User: The target is a type II toxin-antitoxin system RelE/ParE family toxin from a Thermoproteota archaeon.

Target sequence: MNERPKFKLFATESFLKDLERVPKEVKRRIKQRIQEIREDPFREERVREYKNVFKTRIGDYRLAYRVEEDSIILIIVEKRGKIYEELKRRLKGH

Starting nanobody: QVQLVETGGGLVQPGGSLRLSCTASGFIDDIAFYTWYRQAPGKQRELVAVIFGSGGSKNYTDSVRGRFTISRDNTKNMVYLQMNSLKPEDTAVYYCNVDDSTSWGQGTQVTVSS

This is the structural model for those sequences.
């Protein structure tokens, strides 16, 4: 066994803007979590209102993503407490 | 530790084009965020463009959207910034960065002047 396919990683424009506001030390932890998610994207907690959407905690922050076939789409990273209203806004009609 | 070398800057007339290159060496994982920043004299360094992930997701600051294109060559550990329709306000030293690290290259000067 020499190589396994990795999930393709995408990020929404909104996610990339979220990262600009995240402290540098938290950004490093986010990267580590993204690596873990790519290894097994289905182990995290589901957001039951949406098809194949998952969430995970990173300190005071929450990260949400969707899995589509062999791709992971990073949707949002924000402080706990505001993530559900913003996630609803970003996923409206999806 | 990642080392960064920016090349491709120069003097160009308004409306012209330049292609900047960033060579990154050292350890880089495959989920890195590659960014271009620029800094004009007397101003703070500002984000210009970002490319992320194996899917190549991109974002740009509004003042360059539609004129600049960020891209990467996974086989060469290189990141590019294609700059078209250049304006005098694009004059700056351009820097690339990986994962918003504190390691910066020397940058490459872009001067847009008639």
């Amino acid at each position: 066994m020499n190589e396994r396919p990795k999930f393709k990683l995408f990020a929404t424009e909104s996610f990339l803007k979220d990262l600009e506001r995240v402290p540098k030390e938290v950004k490093r932890r986010i990267k580590q979590r993204i690596q873990e998610i790519r290894e097994d994207p289905f182990r995290e907690e589901r957001v039951r209102e949406y098809k194949n959407v998952f969430k995970t905690r990173i300190g005071d922050y929450r990260l949400a993503y969707r899995v589509e076939e062999d791709s992971i789409i990073l949707i949002i990273v924000e402080k706990r407490g505001k993530i559900y209203e913003e996630l609803k806004r970003r996923l409206k009609g999806h | 530790q990642v080392q960064l070398v920016e090349t491709g800057g120069g003097l160009v007339q308004p409306g012209g084009s330049l292609r900047l290159s960033c060579t990154a060496s050292g350890f880089i994982d495959d989920i890195a965020f590659y960014t271009w920043y620029r800094q004009a004299p007397g101003k703070q360094r500002e984000l210009v463009a970002v490319i992320f992930g194996s899917g190549g997701s991109k974002n740009y600051t509004d003042s360059v959207r539609g004129r600049f294109t960020i891209s990467r060559d996974n086989t060469k550990n290189m990141v590019y910034l294609q700059m078209n329709s250049l304006k005098p306000e694009d004059t700056a030293v351009y820097y690339c960065n990986v994962d918003d690290s504190t390691s910066w290259g020397q940058g490459t000067q872009v001067t847009v002047s008639s």

Advisor: All structures and effects on binding here are computed estimates, and none has been tested experimentally.

User: Numbering each chain sequentially, what does the nanobody substitution G53S do?

Advisor: It ranks far worse than the starting design, which remains the baseline. G53 in CDR2 only grazes target L9, yet with serine there is no reliable binding pose. The loop may need glycine's small size or backbone freedom.

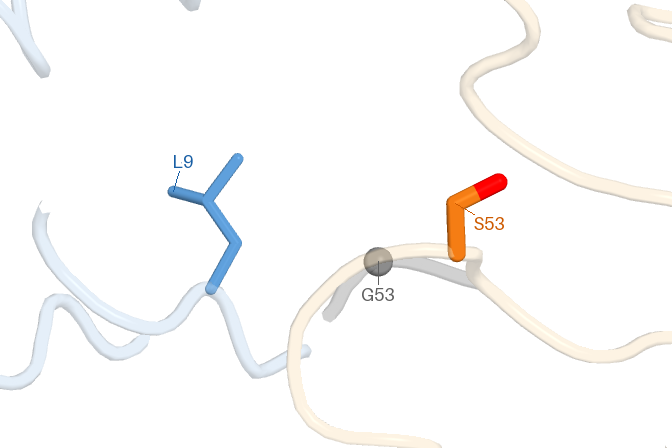
G53S overlaid on the baseline pose near L9, with the old side chain gray, the new one orange and target residues blue. Each close-up shows one of several predicted models, with close polar atoms joined by dashes; the text goes by what most predictions agree on, which may be fewer bonds.

User: What about I31V in CDR1?

Advisor: The ranking is about the same, so the baseline stands. Valine keeps isoleucine's packing against target L9, K31 and Q35 and adds I34, while the binder's D100 gains packing against target K27. These additions bring no clear benefit.

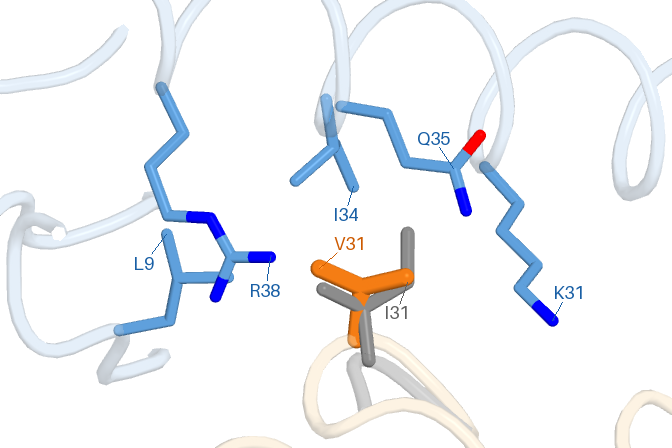
I31V beside target L9, K31, I34, Q35 and R38.

User: And S57R, K58E and D99N together?

Advisor: They rank far worse, with no dependable pose. In the baseline, S57 rests against target F10 and A11 and hydrogen-bonds to A11's backbone, K58 makes little contact, and D99 forms a salt bridge with target K31. Crowding at 57 or lost charge at 99 could be responsible.

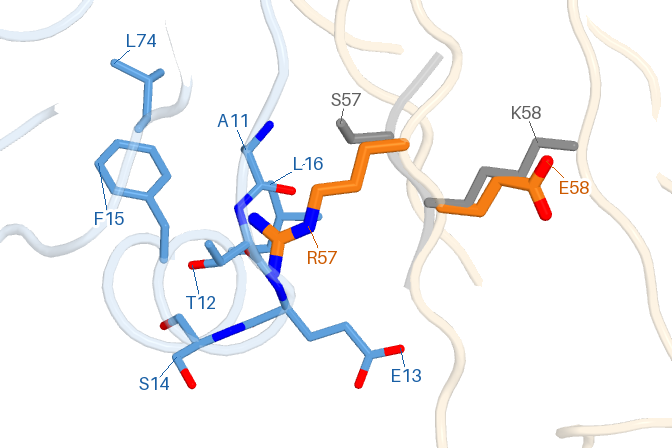
S57R and K58E overlaid on the baseline pose near target A11, E13 and L16.

User: How do F52W, G56M and S57L fare?

Advisor: Far worse than the baseline, and the complex cannot be modelled confidently. F52 originally packs against target A11 and L74, G56 skims L9, and S57 bonds to A11. Enlarging all three may overfill the space around this target strand.

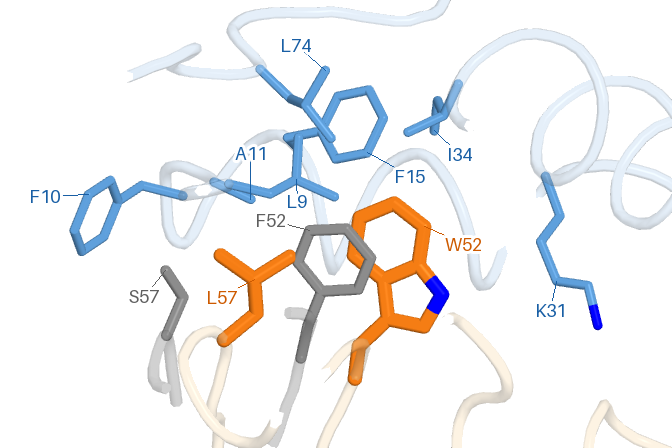
F52W and S57L near target L9, F10, A11 and L74.

User: What happens with D30E and V50Y?

Advisor: The pair ranks far worse and leaves the pose uncertain. D30 pairs with target R38 in the baseline, and V50 contacts target L16. Glutamate preserves the charge, so the bulky tyrosine is the likelier problem, though neither is tested alone.

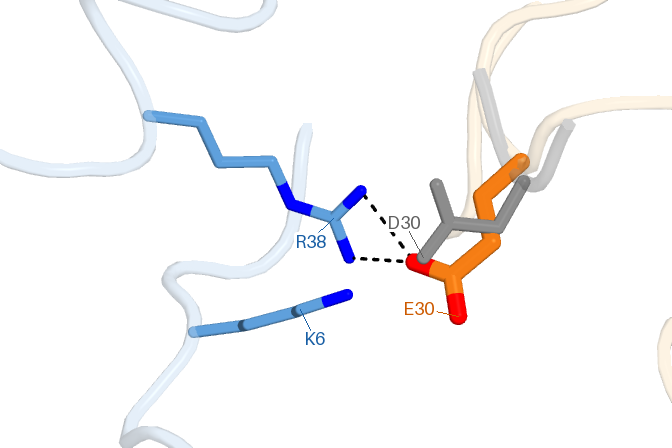
D30E near target K6 and R38.

User: And S54N with S57T?

Advisor: This ranks worse. Both keep their hydrogen bonds to the target backbone, at L9 and A11 respectively. N54 adds packing against target K8, while T57 loses serine's contact with F10. Other contacts appear elsewhere, so the interface does not clearly explain the decline.

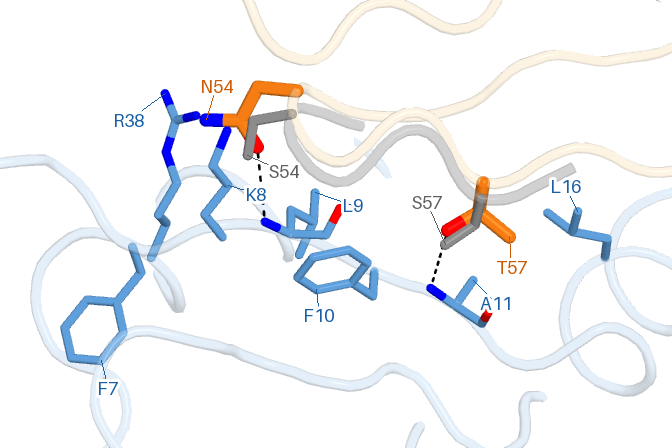
S54N and S57T along target K8, L9, F10 and A11.

User: What do F52Y, G56Q and N59D do?

Advisor: The design ranks far worse, without a trustworthy pose. Tyrosine adds a hydroxyl where F52 meets nonpolar target A11 and L74, and glutamine adds bulk where G56 brushes L9. N59 lies against target E13 and L16, so aspartate might be repelled by E13.

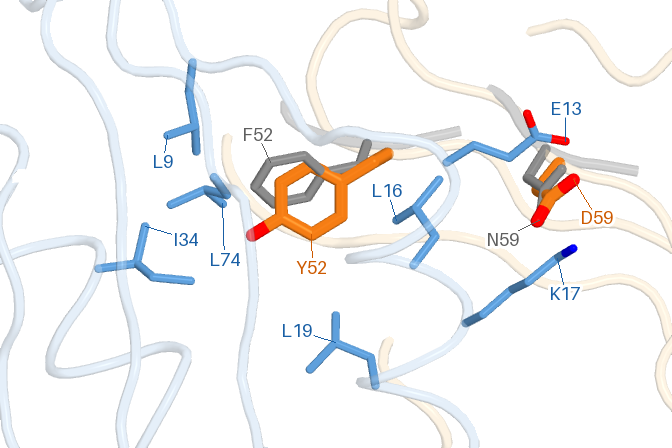
F52Y and N59D near target E13, L16 and L74.

User: How about D29E, F52L and S54R?

Advisor: That combination ranks far worse, and no convincing pose emerges. It lengthens the acid that pairs with target K31 and removes the ring against A11 and L74. It also replaces S54, which bonds to target L9's backbone, with a positive charge that nearby K8 and R38 may repel.

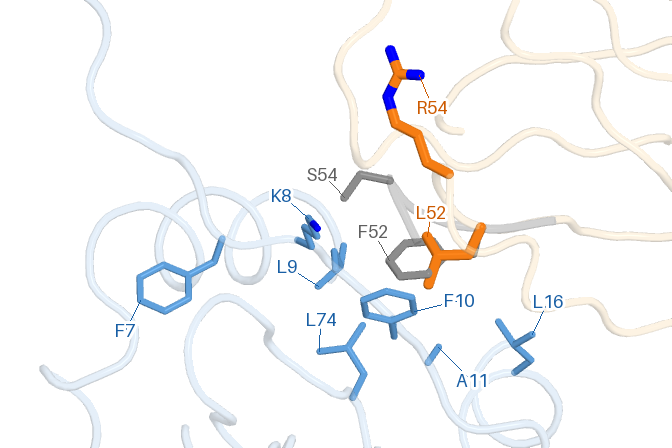
F52L and S54R near target K8, L9, A11 and L74.

User: What about D29E, G53K and D100E?

Advisor: These rank far worse, with the binding mode unresolved. D29 and D100 form baseline salt bridges with target K31 and K27, and glutamate retains their charge. Given the G53S result, losing glycine is a plausible cause.

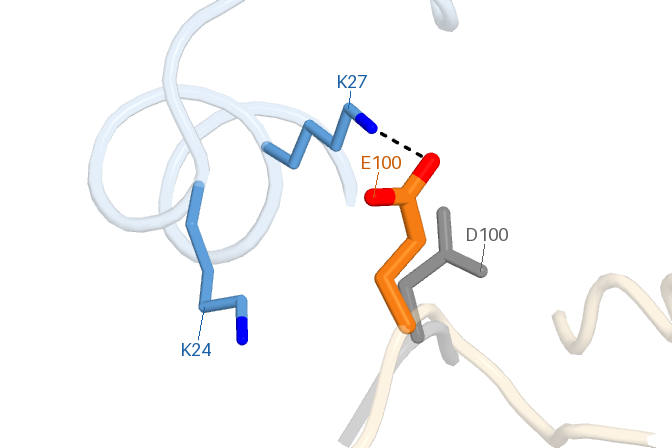
D100E near target K24 and K27.

User: And D29Y with K58I?

Advisor: Together they rank far worse, and the placement becomes unreliable. Tyrosine cannot reproduce D29's salt bridge to target K31. That looks more costly than changing K58, which hardly reaches target E13 and L16, but the effects are not separated.

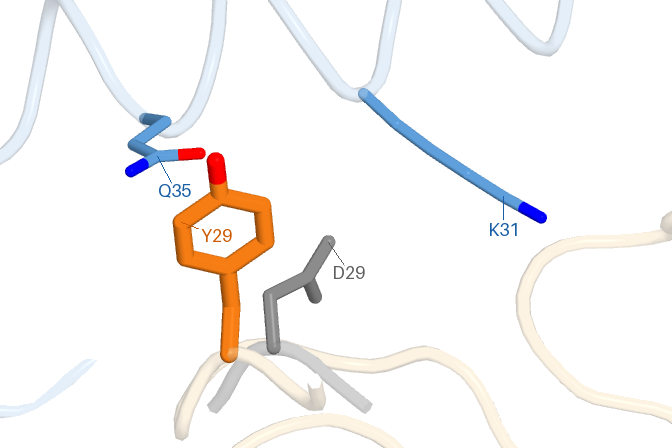
D29Y near target K31 and Q35.

User: What comes of D30E, F33W and S54D?

Advisor: They rank better and become the baseline. E30 preserves the salt bridge to target R38. W33 keeps phenylalanine's packing against target L19 and K31 and extends it to K27. D54 retains the bond to target L9's backbone, adding packing against K8 and a salt bridge with R38. A broader ring and an extra acid plausibly suit this basic surface, although the credit is shared. D30E is evidently tolerable here, strengthening the earlier suspicion of V50Y.

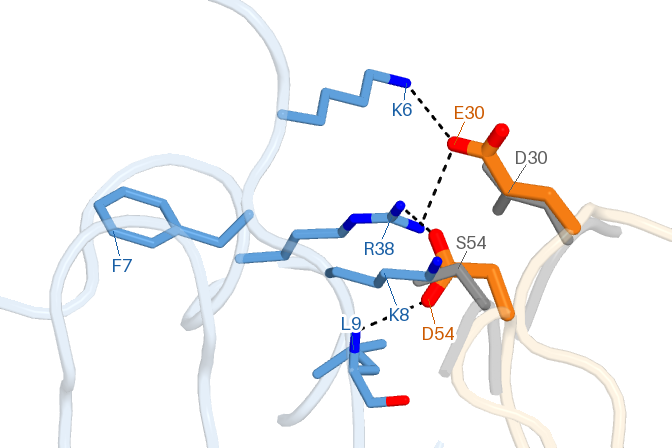
S54D and D30E near target K6, K8, L9 and R38.

User: How do D29N and F52V compare with that?

Advisor: They rank far worse, yielding no credible pose. In this baseline, D29 pairs with target K31 and hydrogen-bonds to Q35, while F52 contacts target L9, F10, A11, L16 and L74. Asparagine lacks the charge, and valine probably cannot fill that hydrophobic patch.

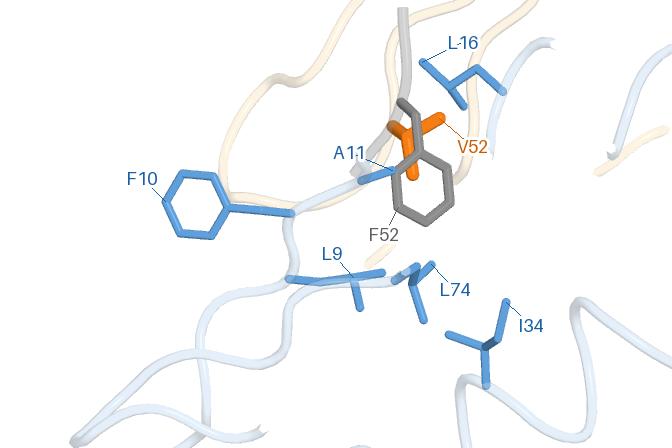
F52V near target L9, F10, A11, L16 and L74.

User: What about G53T and D100N?

Advisor: The result ranks far worse. T53 makes no consistent target contact, and N100 still touches target K27 but loses the salt bridge. The binder's D29 also loses its bond to target Q35, and F52 its contact with F10, suggesting a disturbance beyond the substituted positions.

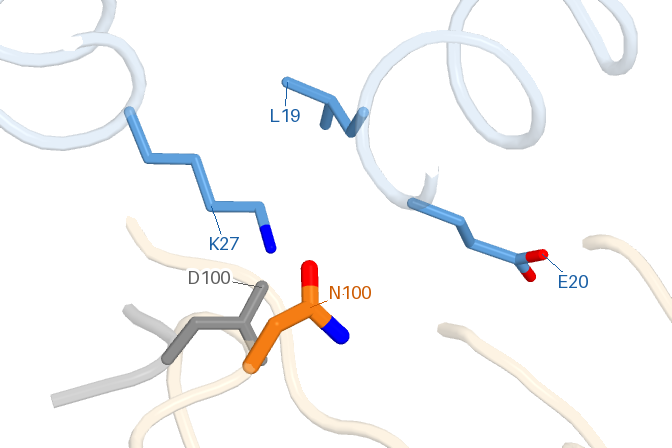
D100N near target L19, E20 and K27.

User: What does I31V do on the current baseline?

Advisor: Here it ranks better and is carried forward. Valine keeps target L9, K31 and Q35, gives up R38 and gains I34. The same substitution was neutral earlier, so its value appears to depend on its neighbors. A shorter side chain may fit better now that both E30 and D54 engage target R38.

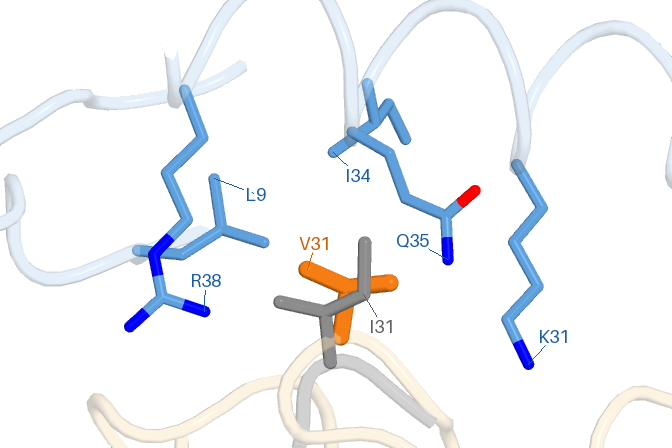
I31V among target L9, K31, I34, Q35 and R38.

User: And A32I with G55F?

Advisor: This pair ranks better, making a new baseline. Where A32 scarcely reached target K31, I32 packs against L9, K31 and I34, taking over those contacts from the binder's V31. F55 lies across target K8, L9 and F10, and glycine's backbone hydrogen bond with L9 passes to the binder's D54. E30 also gains a backbone hydrogen bond to target K31. Burying more nonpolar surface probably helps, though neither substitution is isolated.

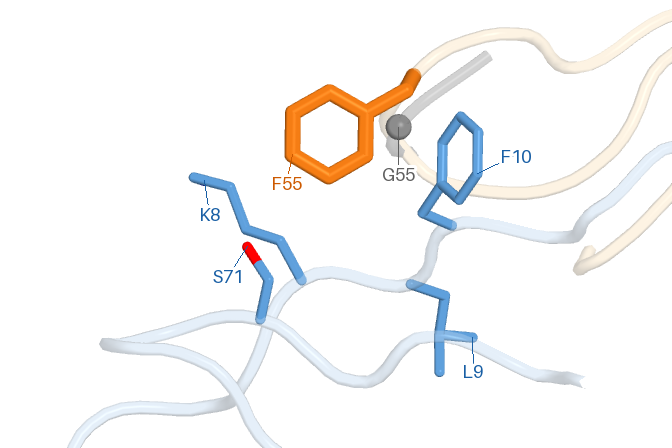
G55F beside target K8, L9, F10 and S71.

User: What happens with E30Q and D54F?

Advisor: They rank far worse. Q30 hydrogen-bonds to target Q35 but loses glutamate's salt bridges with K6 and R38. F54 keeps the K8 packing and the backbone pairing with L9, but loses aspartate's other bond to L9 and its salt bridge with R38. Leaving this basic patch without either acid is the likely cost.

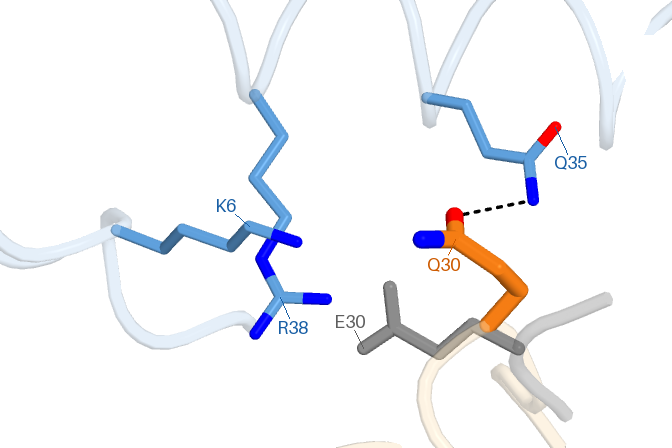
E30Q near target K6, Q35 and R38.

User: How about D29E, W33Y and D54M?

Advisor: The trio ranks far worse, with no well-supported pose. Methionine cannot replace D54's salt bridge to target R38, tyrosine offers less surface than W33 for target L19, K27 and K31, and E29 may alter the pairing with K31. Any of these could contribute.

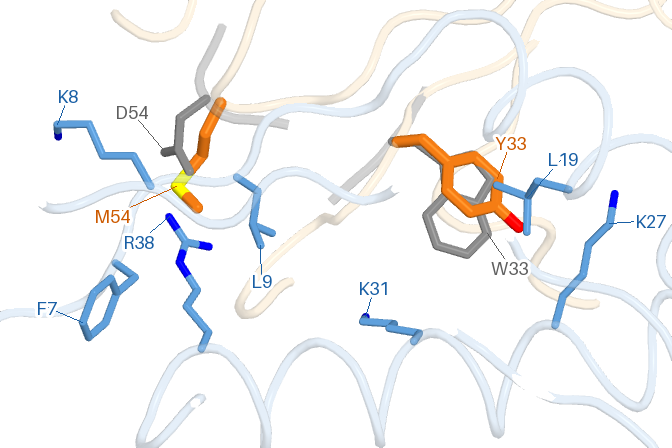
D54M and W33Y overlaid on the baseline pose near target K8, L19, K31 and R38.

User: And W33Y, F55L and K58S?

Advisor: This variant ranks far worse. Y33 holds target L19 but loses K27 and K31, while L55 packs against target F10 without reaching K8 or L9. Position 58 stays marginal to the interface. The smaller side chains seem to leave too much surface uncovered, and the binder's R65 now sits near the like-charged target K17.

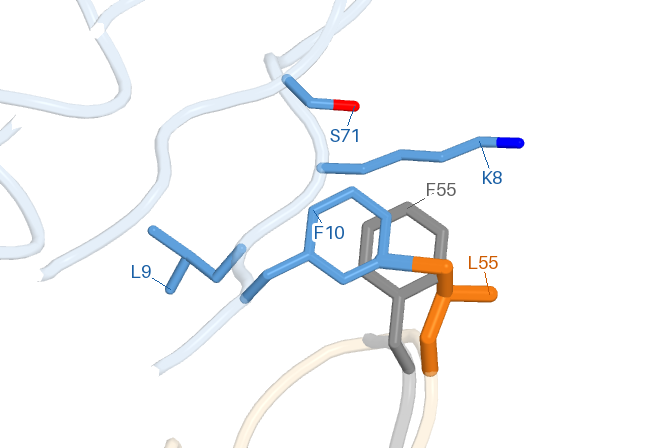
F55L near target K8, L9, F10 and S71.

User: What do F55L and D100E give?

Advisor: They rank worse, so the baseline is unchanged. L55 again loses phenylalanine's packing against target K8 and L9, although it keeps F10 and gains a backbone hydrogen bond with L9. E100 preserves the salt bridge to target K27 and adds packing against K24. The missing ring is the likelier cause, without being proven so.

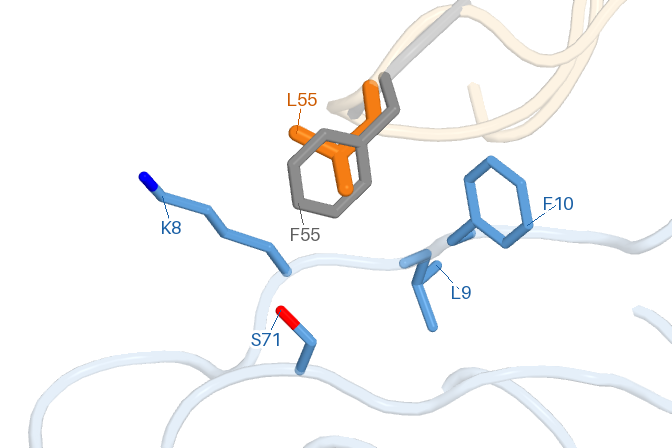
F55L alongside target K8, L9, F10 and S71.

User: Which design ranks best overall?

Advisor: The one carrying D30E, I31V, A32I, F33W, S54D and G55F. It ranks far better than the start and has a confidently predicted interface.

Final sequence: QVQLVETGGGLVQPGGSLRLSCTASGFIDEVIWYTWYRQAPGKQRELVAVIFGDFGSKNYTDSVRGRFTISRDNTKNMVYLQMNSLKPEDTAVYYCNVDDSTSWGQGTQVTVSS

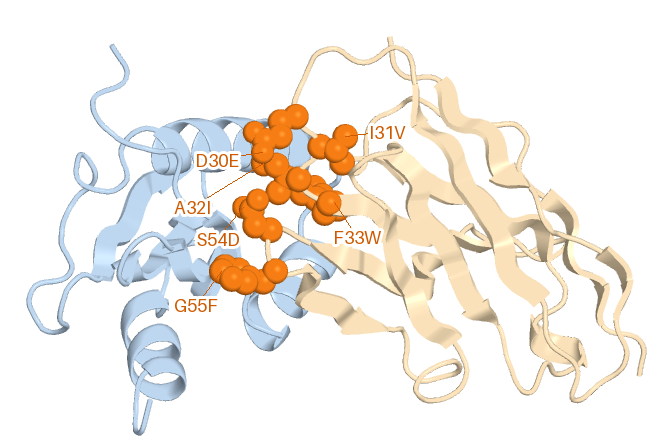
The final complex, with the target pale blue, the binder pale orange and side chains that differ from the start shown as orange spheres.

User: What does this target want from a binder?

Advisor: The predictions favor acids facing its basic residues, with hydrophobic packing between them. Binder D29 and D99 pair with target K31, D100 with K27, E30 with K6 and R38, and D54 with R38.

For packing, they favor binder I32 against target L9, K31 and I34, with the smaller V31 next door. Large aromatic side chains cover the rest: W33 on target L19, K27 and K31, F52 on A11, F15, L16, L19 and L74, and F55 on K8, L9 and F10. Binder D54 and S57 hydrogen-bond to the target backbone at L9 and A11.

The predictions argue against replacing the binder's G53 or F52, neutralizing its interface acids, shrinking its rings at 33 and 55, or adding bulk at 50, 56 and 57. Apart from G53, these cautions come from combined substitutions, so they are less certain for any single position.